Editing a minibinder against a bacterial CarD family regulator

The target was a bacterial transcriptional regulator of the CarD family, whose members associate with RNA polymerase. Its site combined strands and loops with a neighboring helical surface. The binder was a 71-residue miniprotein with three helices.

Target sequence: MKVEILGKRRNNLMFNTGDKVVYPLYGAGVIDAIEEHTVLGELQRYYIVRLLIGGMKVMVPVMPIKEQMKLRKIIEKDDMNRVMDVLENSQIPIIQDWKARYQTNLEKMKTGCIYKVAEVTKNLFCRNKEKGLSSAEKRLFETACSAITSEIAFVQDIGLEQANIMVSTILAQN

Starting binder: NIEKEIFSQIALLKYIIFQASKKGKEQGIKEHKKALKDSKKLLKKYPESENAKLIIPAIAQSEFSIEELKS

Computed backbone of the complex, before any changes:
């Protein structure tokens, strides 16, 4: 009997099916499945994450790889007040060079940290009101809004429309 | 340098694959097939590059997306 070997080969997964998670840039979703896929002769396991907005399925490698953004669970409900405070009150100095500004915001988004995503969201919202956004910045703003909205919807257990109204209202208050 | 170019090509391919996943059935499958061809070319061009292998999850994503769109 190989009980010890079987125990050592059991899934020691960081996440399980049904977990509500966030993938940086892509937003919040649910782990629908854990699947094995062979790519170029290599068998690897993937989390299959179904995104809340749009329903897209994203494959995230179970084993960490270099340069991969990190999957995380959604934040706790008690932390949501801090997120809302950032969305309302964040004031980050405007970087004058548009390429540096875009790259700085993109790097914040890639961290997956909801507070940094909220900073980007407020910064781009205010920039848009003052001077407008380039096409690339508009897409980044939409990405940031979708990420925040989808996570709020899960954390607060509300619909996407209601979550979107909450975000829009809070951004406009300062 | 070559590794910076490889990273740039991977980033572009990942962006193309992300956008293809938003397209309708016929156009999405078409764009994923092209992205797969280009991703495999990247690996053939740089067979010893550890960084080129970072495209492998994007290949998996495109293959998965094609099957989802067909079903």
């Amino acid at each position: 009997m190989k009980v010890e070997i079987l125990g050592k080969r059991r899934n020691n997964l960081m996440f399980n099916t049904g977990d509500k998670v966030v993938y940086p840039l892509y937003g919040a979703g649910v782990i629908d499945a854990i699947e094995e896929h062979t790519v170029l002769g290599e068998l690897q396991r993937y989390y299959i994450v179904r995104l809340l907005i749009g329903g897209m399925k994203v494959m995230v490698p179970v084993m960490p790889i270099k340069e991969q953004m990190k999957l995380r669970k959604i934040i706790e409900k008690d932390d949501m007040n801090r997120v809302m405070d950032v969305l309302e009150n964040s004031q980050i100095p405007i970087i004058q060079d548009w390429k540096a500004r875009y790259q700085t915001n993109l790097e914040k988004m890639k961290t997956g940290c909801i507070y940094k995503v909220a900073e980007v969201t407020k910064n781009l919202f205010c920039r848009n009101k003052e001077k407008g956004l380039s096409s690339a910045e508009k897409r980044l703003f939409e990405t940031a809004c979708s990420a925040i909205t989808s996570e709020i919807a899960f954390v607060q257990d509300i619909g996407l429309e209601q979550a979107n109204i909450m975000v829009s209202t809070i951004l406009a208050q300062n | 340098n070559i590794e910076k170019e490889i990273f740039s090509q991977i980033a572009l391919l990942k962006y193309i694959i992300f956008q293809a996943s938003k397209k309708g059935k016929e156009q999405g499958i078409k764009e994923h097939k092209k992205a797969l061809k280009d991703s495999k070319k990247l690996l053939k061009k740089y067979p010893e590059s550890e960084n080129a292998k970072l495209i492998i999850p994007a290949i998996a994503q495109s293959e998965f997306s094609i099957e989802e769109l067909k079903s």

All structures and binding changes here were predicted by a computational model, not observed experimentally.

Initially, helix 3 of the binder lay along the target's strands, with F64 against target H37, I48, K57 and M59. In helix 1, binder F18 met target Y26. Each step edited the best binder so far, called the reference, and was compared with it.

Step 1, Q to L at position 61 in helix 3, was strongly disfavored by the calculation. The glutamine had hydrogen bonded to the backbone of target K57 and M59 while resting against V58. Leucine's side chain cannot make such bonds, which probably explains why the variant could not be placed reliably.

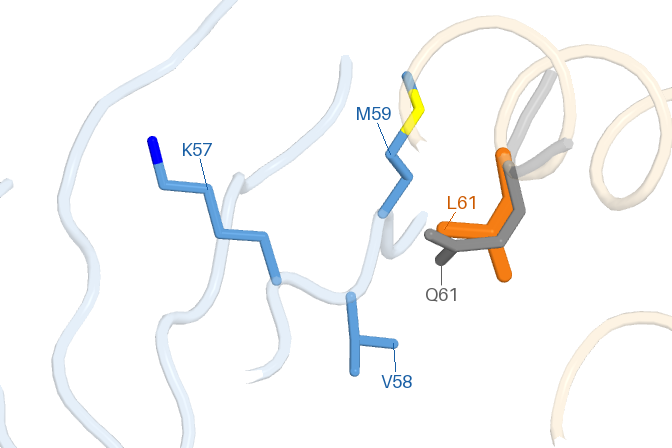
Q to L at position 61, overlaid on the earlier pose near target K57, V58 and M59, with the old side chain gray, the new one orange and target residues blue. Each close-up shows one of several predicted models, with close polar atoms joined by dashes; only those that persist from model to model count as bonds in the text.

Step 2 combined F to Y at position 7, S to Q at 21, L to K at 54 and F to L at 64, for a large predicted loss. The old residues had met target E67, M56, K66 and E67, and the patch around M59, respectively. The variant's binding arrangement was uncertain. Removing the ring at 64 may have hurt, but no edit was isolated.

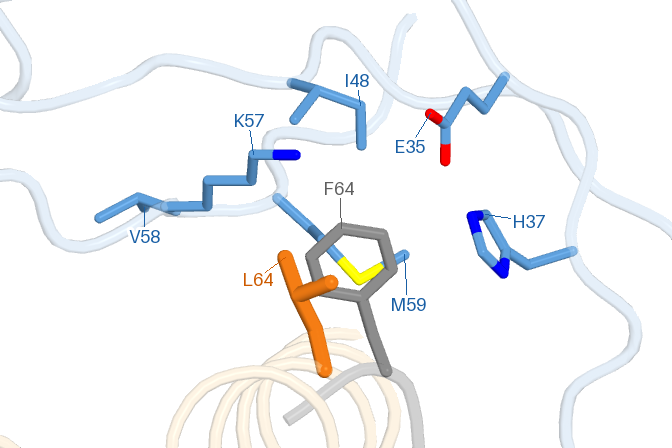
F to L at position 64, with target H37, I48, K57 and M59.

Step 3, N to T at position 51 in the loop before helix 3, gave a predicted loss. Asparagine had grazed target K66, whereas threonine had no lasting contact, and binder L54 picked up target I65. These small changes did not explain the result.

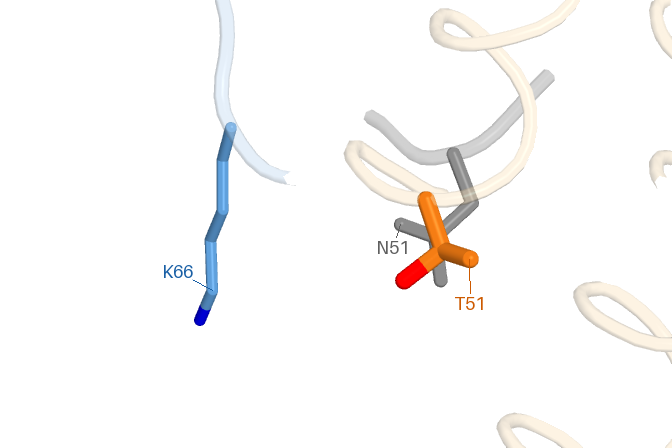
N to T at position 51, with target K66.

Step 4, K to Q at position 34 in helix 2, was favored by the calculation and became the reference. Neither residue consistently touched the target, so any benefit was presumably indirect, perhaps through the binder's charge or fold.

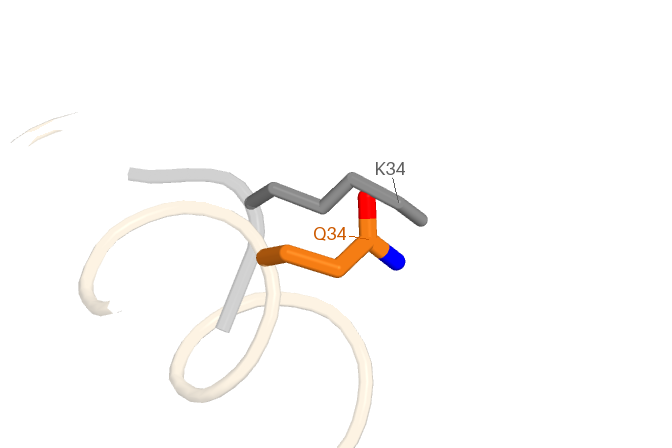
K to Q at position 34, with no target residue close enough to draw.

In step 5, K to M at position 14 in helix 1 brought a predicted gain and was kept. Lysine had only brushed target E67 and Q68. Methionine nestled against target L25, Y26 and M69, with a backbone hydrogen bond to Y26. The binder shifted, moving its F7 from target E67 to M69, L106 and K110. A flexible, uncharged chain plausibly suited this hydrophobic patch better.

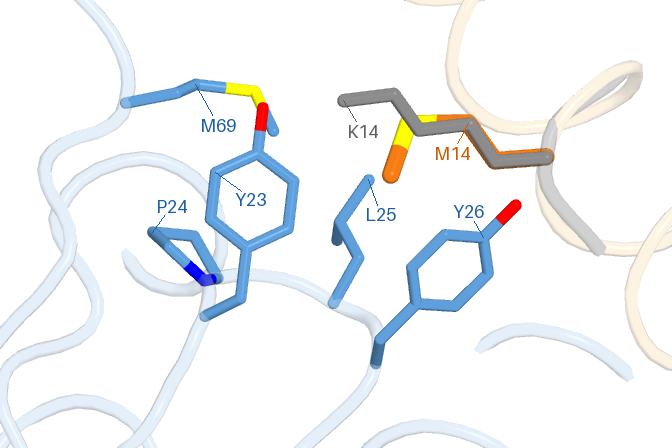
K to M at position 14, with the old binder overlaid on the new pose near target L25, Y26 and M69.

Step 6, E to K at loop position 50, produced a large predicted loss. Glutamate had been in faint contact with target K66; lysine lay against target E67, and binder L54 lost target M69. The new charge pairing looked reasonable, so the contacts left the drop unexplained.

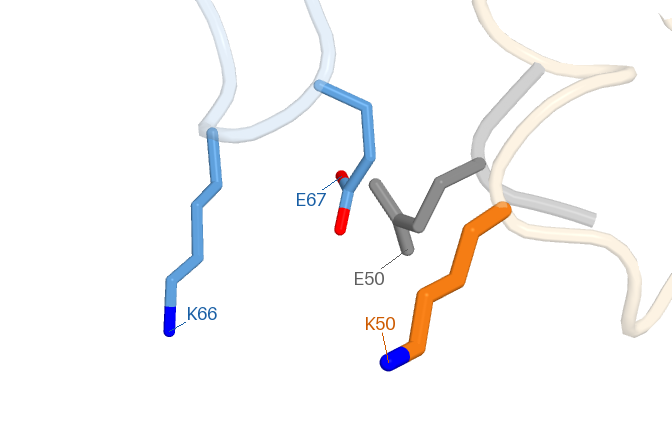
E to K at position 50, with target K66 and E67.

Step 7 made Y to W at position 15, I to V at 17, N to Q at 51 and P to K at 57, which the calculation strongly disfavored. Tryptophan stayed against target R139 but lacked tyrosine's hydrogen bond to E142. Valine pressed closer to target Y26 and M56, glutamine switched a hydrogen bond from target K110 to E67, and lysine bonded to the target's M59 backbone. Binder M14 lost its bond to target Y26, and binder E3 approached the like-charged target E67. Several of these changes could have contributed.

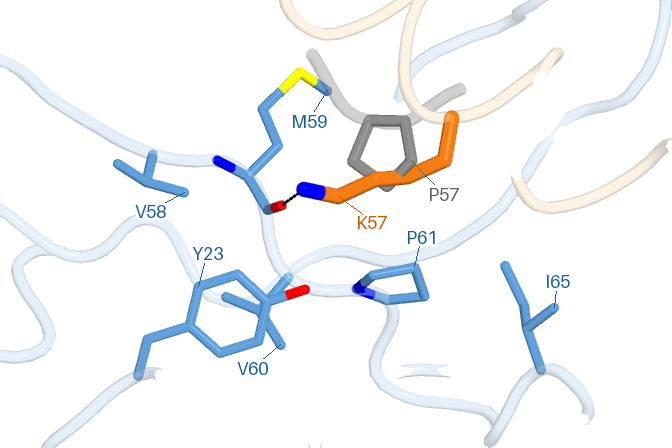
P to K at position 57, with target M59, P61 and I65.

Step 8, A to V at position 35 in helix 2, left predicted binding about the same and was not kept. Neither side chain engaged the target. Binder L54 again lost target M69, suggesting that this contact mattered little.

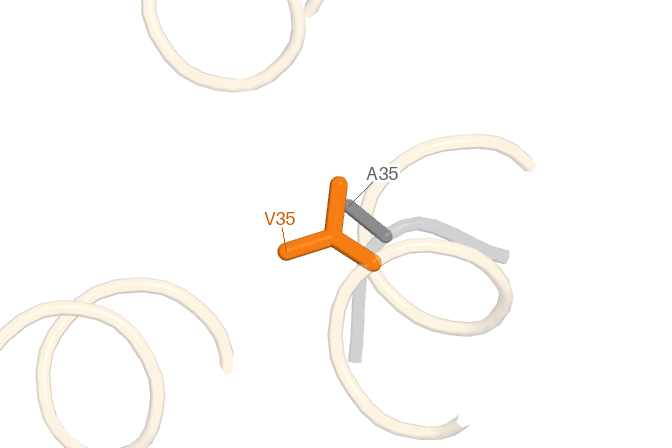
A to V at position 35, with no target residue within drawing range.

The calculation favored step 9, K to D at position 53 in helix 3, making it the reference. Lysine had skimmed target I65. Aspartate lay against target K66 and hydrogen bonded to the backbone of K66 and E67, while binder S49 also bonded to K66. A short carboxylate accepts hydrogen bonds from backbone amides well, which likely anchored this target loop.

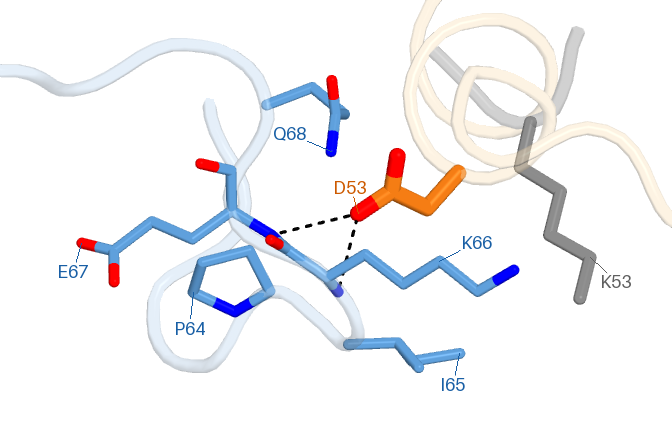
K to D at position 53, with the target loop from P64 to Q68.

Step 10, D to Q at position 53, was a predicted loss. Glutamine made no persistent contact, and the backbone bonds from binder positions 53 and 49 disappeared. Polarity alone was apparently insufficient without aspartate's length or charge.

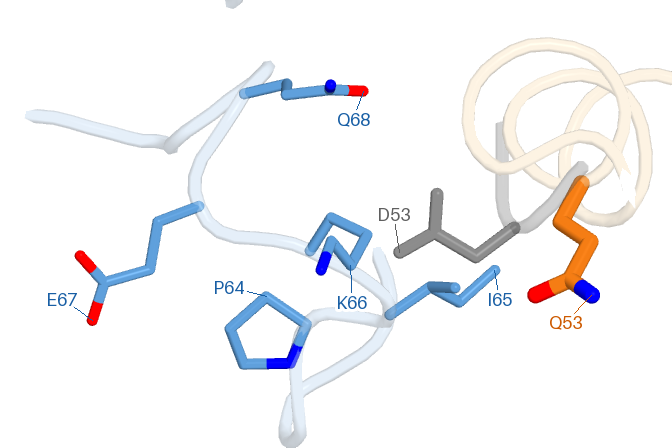
D to Q at position 53, with target I65, K66 and E67.

Step 11 brought S to I at position 8, E to K at 50, P to L at 57 and S to N at 65, a predicted gain that was carried forward whole. Isoleucine settled against target Y102, Q103 and L106, which serine had hardly reached. Leucine added target I65 to proline's contact with P61, asparagine newly reached target M56, and lysine moved from target Q68 to E67. Fuller hydrophobic packing may have helped, though no edit could be credited alone. The same lysine had been disfavored in step 6, so its effect may depend on its neighbors.

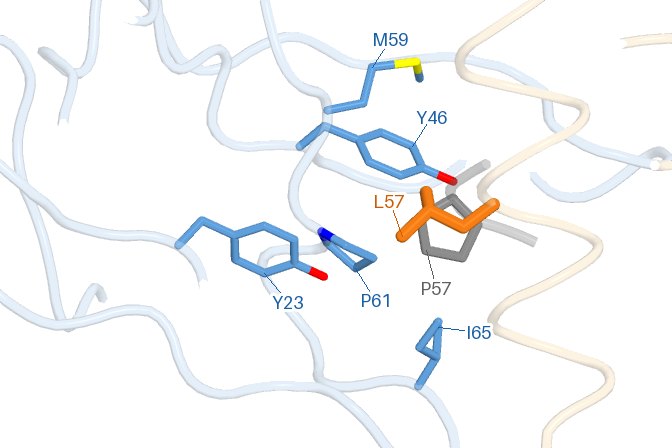
P to L at position 57, with target P61 and I65.

Step 12, Q to K at position 19 in helix 1, made no clear predicted difference, so the reference stood. A hydrogen bond to target E142 became a salt bridge, while some helix 3 contacts loosened. Either polar partner seemed acceptable.

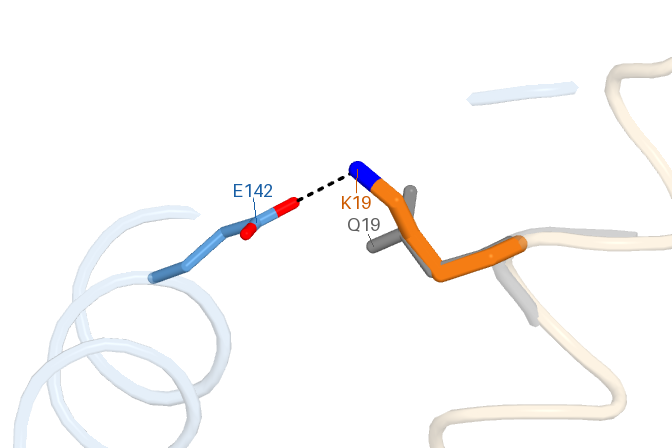
Q to K at position 19, with target E142.

Step 13 took I to A at position 8, F to L at 18, L to N at 57 and E to Q at 68, and was roughly neutral in the calculation. Alanine withdrew from the target helix, leucine kept target Y26 but traded L51 and I53 for M56, and asparagine lost target I65. Glutamine gave up the salt bridge to target K57. New contacts, including a hydrogen bond from binder N51 to target K110, may have compensated. The reference was unchanged.

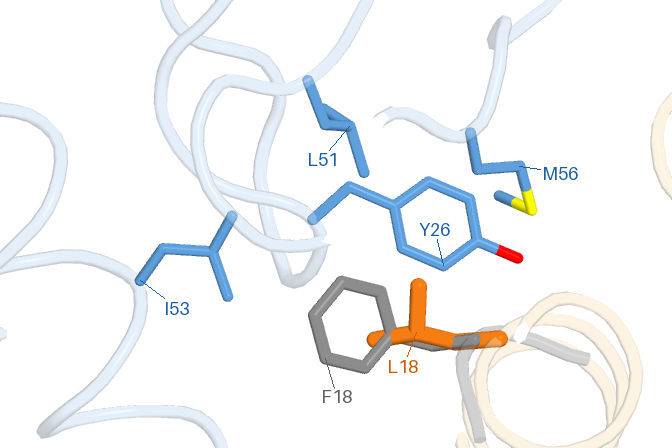
F to L at position 18, with target Y26, L51, I53 and M56.

Step 14 joined F to D at position 7, I to K at 8, F to L at 18 and Q to V at 61, with a large predicted loss. Aspartate formed a salt bridge with target K110 but abandoned M69 and L106. Lysine retained only target Y102, leucine sat loosely near target Y26, and valine lacked glutamine's backbone bonds. Charges on a hydrophobic face and the missing bonds were both plausible causes.

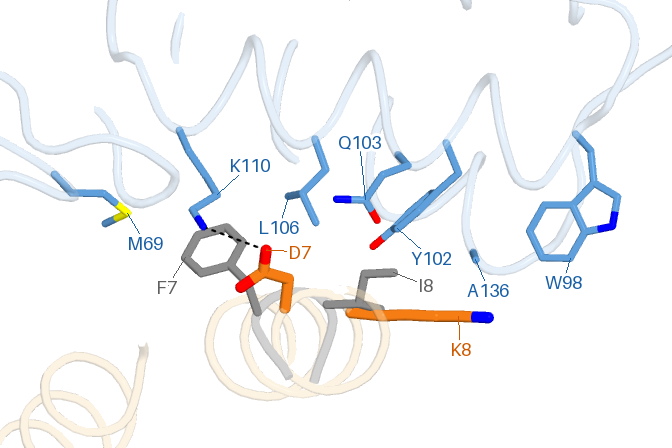
F to D at position 7 and I to K at 8, with target M69, Y102, L106 and K110.

Step 15, F to M at position 18, S to W at 21, A to L at 60 and Q to W at 61, was disfavored by the calculation. Methionine kept only target Y26, W21 bonded to the target's G54 backbone, and leucine exchanged target V39 for Y46. W61 reached target Y23 and Y26 and retained the bond to M59, but not to K57. Binder K50 and L54 lost target E67, so the added bulk may have disturbed the fit.

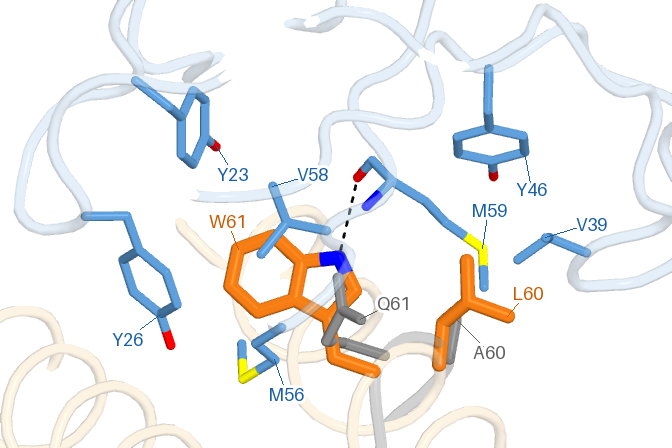
Q to W at position 61 and A to L at 60, with target Y23, Y26, Y46, V58 and M59.

Step 16, L to H at position 54 in helix 3, gave essentially no predicted change and was not adopted. Leucine had touched target E67; histidine added I65, M69 and a bond to the E67 backbone. Binder D53 eased off target K66, possibly offsetting this.

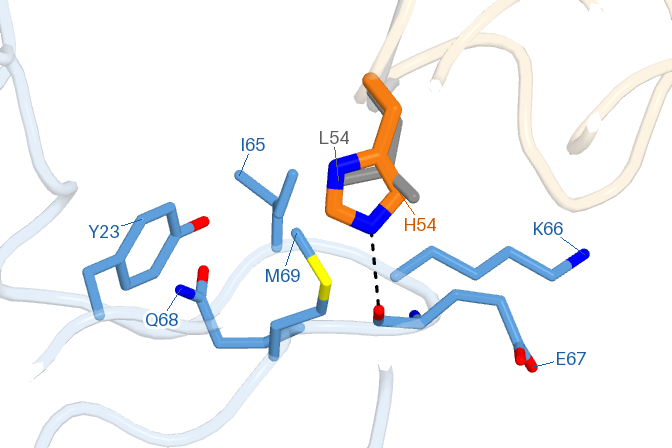
L to H at position 54, with target I65, E67 and M69.

The best design was therefore the one from step 11, strongly favored over the start, with a confidently modelled interface. Its new residues were I8, M14, Q34, K50, D53, L57 and N65.

Final binder: NIEKEIFIQIALLMYIIFQASKKGKEQGIKEHKQALKDSKKLLKKYPESKNADLIILAIAQSEFNIEELKS

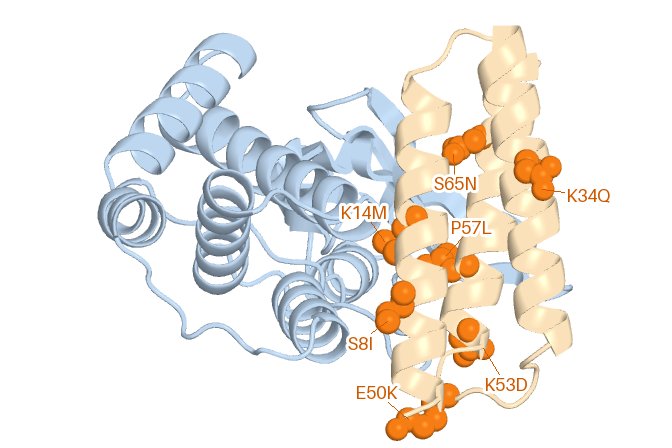
The final complex, with the target pale blue, the binder pale orange and the changed side chains as orange spheres.

The predictions favored a binder with glutamine at 61 to bond to the target's K57 and M59 backbone, methionine at 14 against target L25, Y26 and M69, and aspartate at 53 beside the target's K66 backbone. Single edits supported each. With less direct evidence, they favored aromatic F7, Y15 and F64 on the binder, facing target L106, R139 and M59 respectively. Binder I8, F18 and L57 added hydrophobic contact but could be replaced in one combination, and positions 19 and 54 tolerated alternatives. The calculation argued against leucine at 61, glutamine or lysine at 53 and threonine at 51, and more tentatively against charges at 7 and 8 or extra bulk at 60 and 61.